# A helical minibinder against a class I SAM-dependent methyltransferase

The starting design was an 83-residue minibinder that laid its first and third helices against a largely helical face of a class I SAM-dependent methyltransferase from Bacteroidota. Every structure and binding effect described here was predicted by computation, and none was measured.

Target sequence: MISLRHWTPLAVARKAADYLNVRGNILDIGSGTGKFCLTAAHRHPHCNYYGTEQRHELVHYANVTASYLGLVNACFIHANITQINFREFDHFYFYNSFFENIDQENAIDDTIEVSQSLYEYYNRYLLAILKDKPAGTRVVTYQSLGEMIPASYVLAEQSFHTLLQLWIQQ

Starting design: NELEEFLDEFLEKMRKYEHSGDHGDGDKSKEELKEVYEEFQKKLREIAENDDDLDKKESKLLDAFMGTLYEIIEDWMEEDEEN

Backbone model:
Amino acid sequence: MISLRHWTPLAVARKAADYLNVRGNILDIGSGTGKFCLTAAHRHPHCNYYGTEQRHELVHYANVTASYLGLVNACFIHANITQINFREFDHFYFYNSFFENIDQENAIDDTIEVSQSLYEYYNRYLLAILKDKPAGTRVVTYQSLGEMIPASYVLAEQSFHTLLQLWIQQ
Amino acid sequence: NELEEFLDEFLEKMRKYEHSGDHGDGDKSKEELKEVYEEFQKKLREIAENDDDLDKKESKLLDAFMGTLYEIIEDWMEEDEEN
């Protein structure tokens, strides 16, 4: 493996933030510890970054950190994606990192299967939502197979080889 | 409770390394930041080992969060050195 100092998850978050330096409300789907939203909010103080996360502890820690760091443009929401009103959001970031999944260290086959089934359901759910977004909608994906990206989106940019991708609705 | 007090102490210590305009010894400050981070990781492990009521998933989530904050603060210190 190449030294990761220049290719760290934080370097990815900075580049993703630059792809999403746009007007409107930007939603990080599955925000985890808040790395993307906190990085982006600091880097682009005129943009509004939101994170949705099902684990209430992570939402709490991330909101406390945003307050600690004075980042008024970062906000974290304790919600499942089916509870989100996607009409309120204009652009999207999707990152499903095994490195931020604390439970993957416990390698339980039943847990893995449930996560994959739920992942596939969420991909179909997101695909339907993204298909209806207007032209110019940006979706940034990291380490994704692109299963949630409708055919009407065009790959506009990619970075870190092909791991970080910017898709734009036509 | 004990984890909230722990979190408050951690955040207060990490705030010292937020940008303050003192650029004179950036490498020493980064080493001190790392030492604080590692000290609090050790404290969290000790709390988790000695408190039977503590949810082990919560301590792992807090550890992951502390790592995220450490990375962010270190990155901001590097931005200051470039300026």

Binder helix 1 followed the target helix bearing Y61 and Y68. Helix 3 ran from target E57 and L58, past target T33 and K35, to target R14 and H42, mixing hydrophobic packing with hydrogen bonds and salt bridges. Below, residues belong to the binder unless marked as the target's.

## The central face and far end of helix 3

The first design carried M14T/L62I/F65W/W76N. M14 had grazed target Y68, L62 and F65 had rested on target Y61, F65 also on target T65, and W76 on target H42 and L69. The changes were predicted to diminish binding greatly. No reliable pose emerged, so crowding by the larger W65 was only one possible cause.

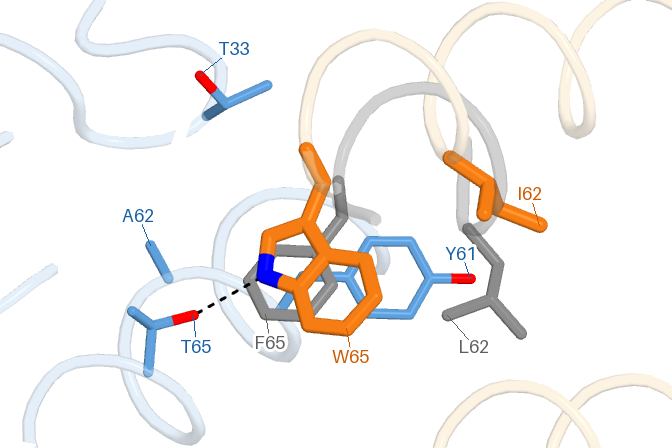
F65W and L62I near target T33, Y61, A62 and T65, with old side chains in gray, new ones in orange and target residues in blue. Throughout, dashed lines are the polar contacts of just the one model drawn; some don't hold up in repeat predictions, and the text doesn't count them.

E74A/D75N removed two carboxylates. E74 had no lasting partner, whereas D75 lay against target L10 and formed a salt bridge with target R14. Predicted binding was diminished relative to the start. N75 kept both neighbors but offered the arginine a neutral hydrogen bond, probably a poorer match than a charge pair, although contacts elsewhere also shifted.

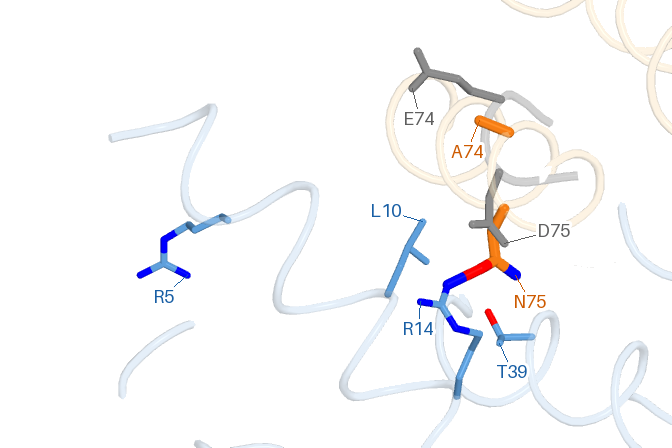
D75N and E74A, shown with target R5, L10, R14 and T39.

In L11G/I72V, the changes fell on L11, which packed against target Y68 and made a backbone hydrogen bond to it, and on I72, which met target L38. This pair was predicted to diminish binding sharply, and the binder could not be placed with confidence. Both changes removed nonpolar surface, and glycine may also have loosened helix 1.

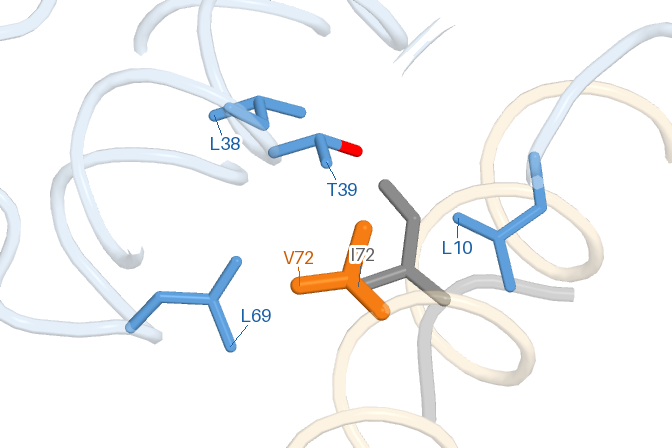
I72V among target L10, L38, T39 and L69.

## The paired helices along target Y61 to L69

The next design combined L7I/L62N/L69M/E71M. L7 and L62 had both contacted target Y61, L69 had brushed target T65 and L69, and E71 had formed a salt bridge with target K35. Modelled binding was greatly diminished. The pose was uncertain, but a polar amide beside the tyrosine ring and the loss of the lysine's charge partner were plausible costs.

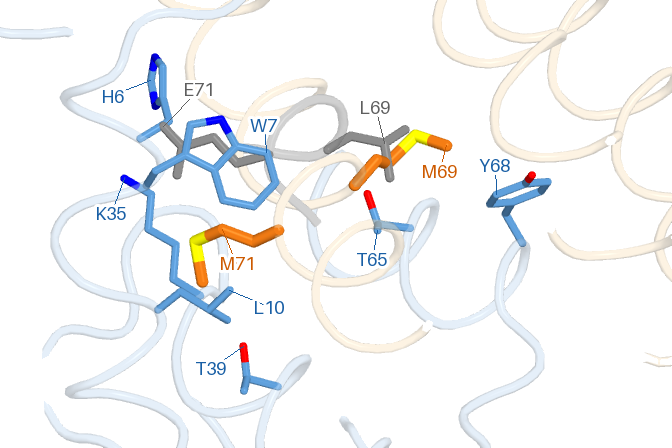
E71M and L69M, with target W7, L10, K35, T65 and Y68.

L11E/K60S/L69G/E79L altered the leucine on target Y68, a lysine without a steady contact, the leucine skimming target T65 and L69, and the glutamate hydrogen-bonded to target H42. Together these were predicted to diminish binding severely. No dependable complex was obtained; a charge at a packing position and a glycine within helix 3 may both have contributed.

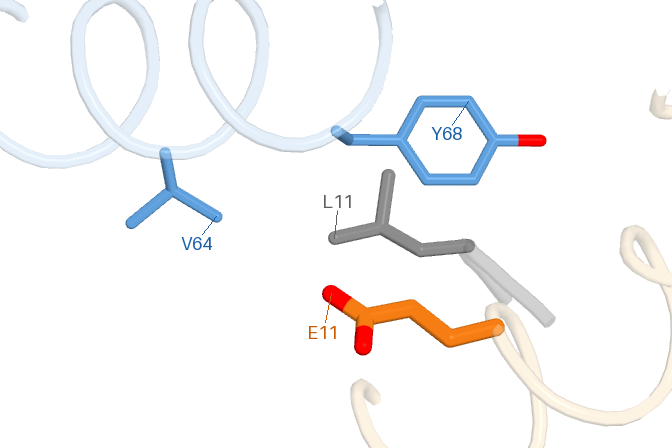
L11E laid onto the starting pose, beside target V64 and Y68.

L11N/F65I replaced the leucine against target Y68 and the ring against target Y61 and T65. The prediction was for much diminished binding, with no well-defined pose. Asparagine probably suited the tyrosine face poorly, and isoleucine lacks the reach and flat surface of phenylalanine, but the two effects could not be separated.

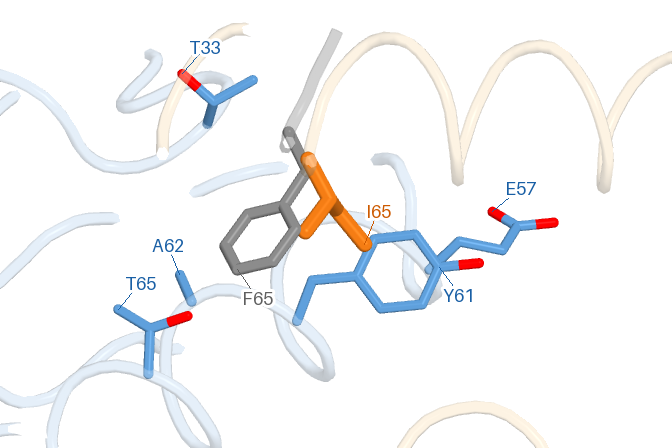
F65I superimposed on the starting pose, with target T33, Y61, A62 and T65.

M14F/E71W/I72Y/W76H placed new rings at four positions. M14 had lightly met target Y68, E71 had paired with target K35, I72 had sat on target L38, and W76 had covered target H42 and L69. This set was predicted to diminish binding markedly. Without a trustworthy pose, excess bulk at position 72 and the missing salt bridge remained tentative explanations.

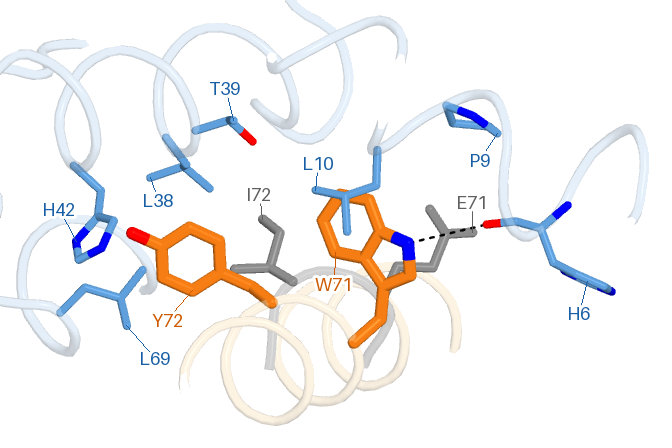
I72Y and E71W near target L10, L38, T39 and H42.

## The target T33 loop and the rim at target Y68

E18F/A64E changed two residues that had only just reached the target, E18 at target Y68 and A64 at target T33. The pair was predicted to boost binding greatly, and this design replaced the start as the current lead. F18 packed against target Y68 and L69, and E64 against target T33. In addition, L11 reached target T65 and E79 formed a salt bridge with target R43. An aromatic ring probably suited the nonpolar rim better than a carboxylate, while the longer side chain at position 64 could span the gap to the loop. Neither change was tested alone.

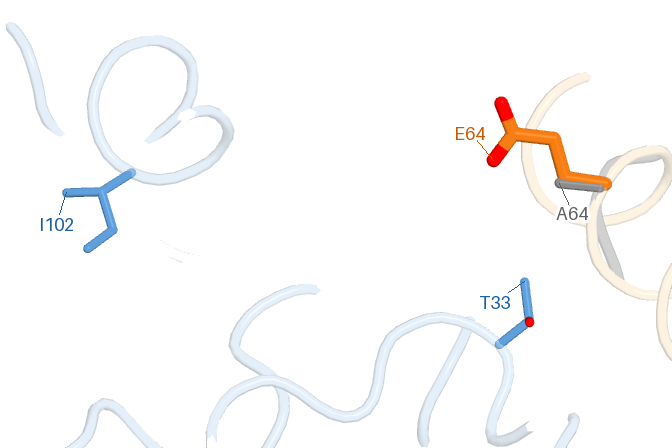
A64E with target T33 and I102.

F65W/T68P was built on the current lead, where F65 nestled among target T33, Y61, A62 and T65. T68 lay against target T33 and K35 and hydrogen-bonded to the former. Computed binding was strongly diminished. W65 retained only target Y61, P68 met target W7 instead of the loop, and L69 lost target T65. The indole was probably too large for the site, and proline may have distorted the helix as well as removing the hydroxyl.

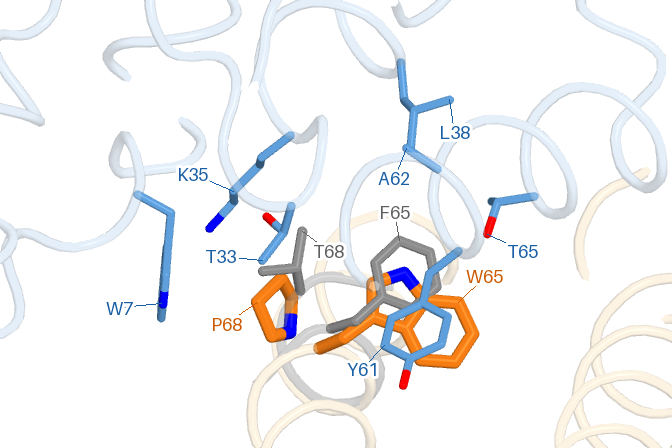
F65W and T68P, with target W7, T33, K35, Y61 and T65.

E12F/T68Y exchanged a glutamate at the fringe of target Y68 and the threonine bonded to target T33. It was predicted to diminish binding substantially. F12 still scarcely reached the target. Binder Y68 spread over target L10, T33, G34 and K35 and bonded to the backbone of target K35, but the hydrogen bond to target T33 was gone. The broader contact apparently did not make up for the close fit of threonine.

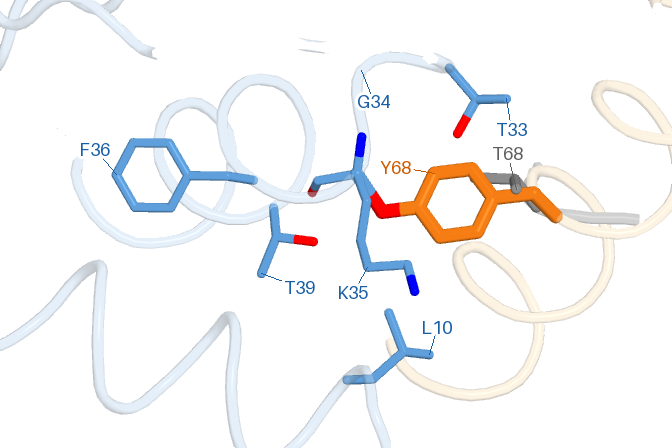
T68Y beside target L10, T33, G34 and K35.

In L7A/D8L/T68S/I72V, the original residues had met target Y61 (L7), target Y68 faintly (D8), target T33 and K35 (T68), and target L10 and L38 (I72). Predicted binding fell far below that of the current lead. L8 settled on target Y68 and S68 preserved the hydrogen bond to target T33, but A7 lost steady contact and V72 shifted to target K35. Trimming three side chains probably cost packing that the hydrogen bond could not replace.

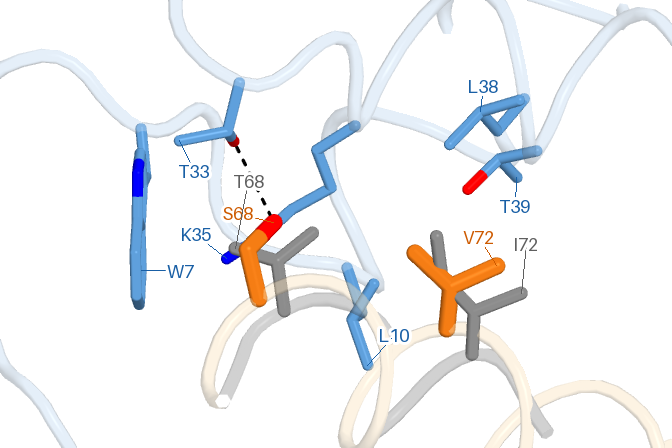
T68S and I72V among target W7, L10, T33, K35 and L38.

## The core around target Y61 and its flanks

L11N/F18L/L62M/F65I spanned both helices. L11 had contacted target V64, T65 and Y68; F18, target Y68 and L69; L62, target Y61; and F65, the site between target T33 and Y61. The combination was predicted to diminish binding greatly and yielded no credible pose. Losing two aromatic rings while making position 11 polar probably eroded the hydrophobic face.

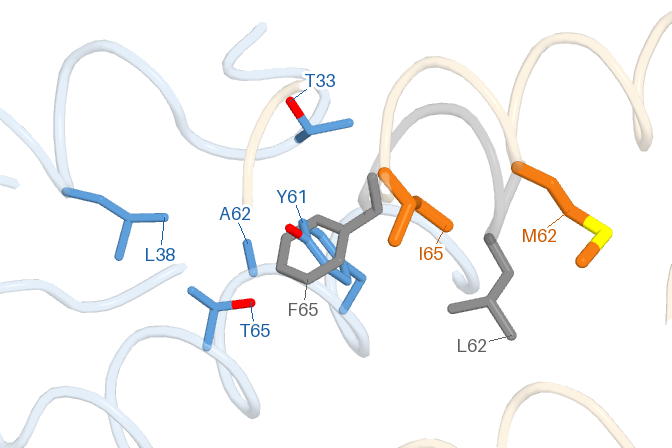
F65I and L62M near target T33, L38, Y61, A62 and T65.

Another design carried D8E/E12L/F65Y/L69V. D8 and E12 had grazed target Y68, F65 had filled its site beside target Y61, and L69 had rested on target T65. Binding was predicted to be diminished. E8 and L12 both engaged target Y68, and Y65 kept the phenylalanine's contacts while adding hydrogen bonds to target T65 and the backbone of target Y61. V69, however, hardly reached target T65. The contacts alone did not explain the result; the cost of burying a hydroxyl or the looser packing at position 69 may have outweighed the gains.

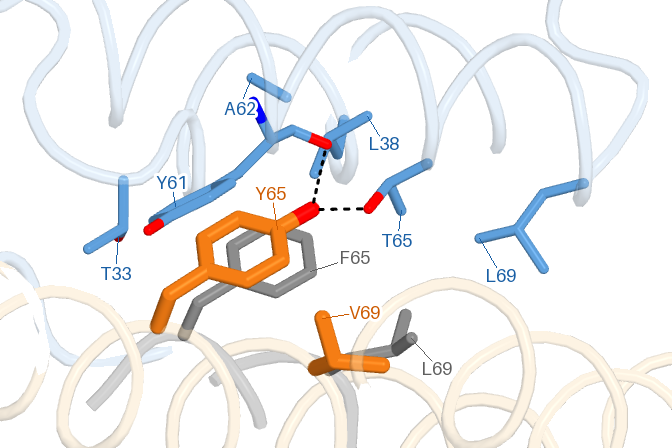
F65Y and L69V, shown with target T33, Y61, A62, T65 and L69.

L62F/T68Q enlarged the leucine on target Y61 and the threonine against target T33 and K35. These changes were predicted to diminish binding steeply, and the binder's placement became uncertain. Both positions may have had too little room for a larger side chain.

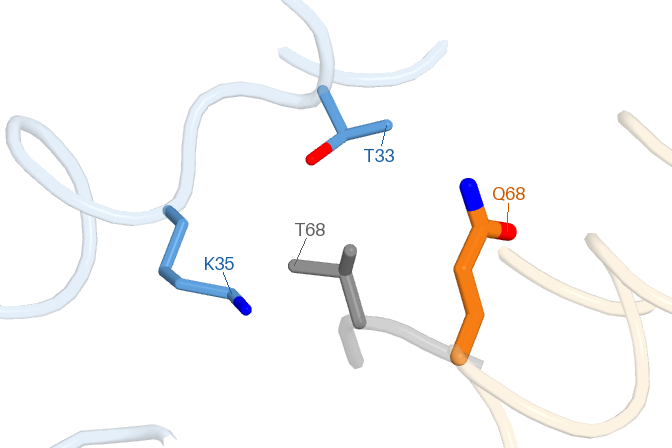
T68Q laid onto the pose of the current lead, beside target T33 and K35.

D8F/E58G/W76Q/E79L altered the edges of the interface. D8 had brushed target Y68, and E58 had lain against target E57 with a backbone hydrogen bond to target Y61. W76 had covered target H42 and L69, and E79 had paired with target R43. The set was predicted to boost binding and became the current lead.

F8 packed on target V64 and Y68, G58 kept the backbone hydrogen bond, Q76 stayed on target H42, and L79 leaned on target R14. L11 lost target V64, but R15 gained target L69, and F18 extended to target H42 and L71. Wider nonpolar coverage by helix 1 and removal of an acid beside target E57 were plausible benefits, although no single change could be credited.

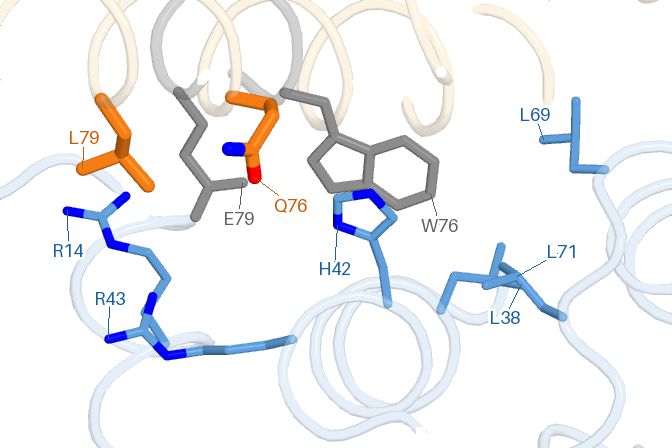
W76Q and E79L with target R14, H42, R43, L69 and L71.

## The interface as a whole

The best design combined E18F/A64E with D8F/E58G/W76Q/E79L. Its interface was modelled with confidence, and the changes were predicted to boost binding greatly over the start.

Final design: NELEEFLFEFLEKMRKYFHSGDHGDGDKSKEELKEVYEEFQKKLREIAENDDDLDKKGSKLLDEFMGTLYEIIEDQMELDEEN

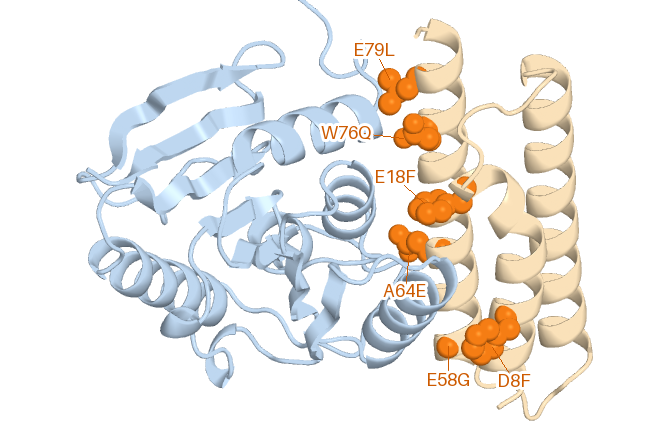
The whole final complex, with the target in pale blue, the binder in pale orange and side chains that differ from the start as orange spheres.

The predictions favored a continuous hydrophobic face along target Y61 to L69. It comprised leucines at binder positions 7, 11, 62 and 69, phenylalanine at the central position 65, and further phenylalanines at 8 and 18. Beside it, they favored threonine at 68 for target T33, isoleucine at 72 for target L10 and L38, and acids at 71 and 75 for target K35 and R14. Positions 58, 76 and 79 accepted quite different side chains, at least in combination.

The predictions argued against glycine or polar residues at 11, shorter side chains at 7, 69 and 72, replacement of F65 or T68, and neutralizing E71 or D75. Because every design carried several changes, these preferences remain inferences. Overall, predicted binding improved when the core was preserved and packing was extended at its rim.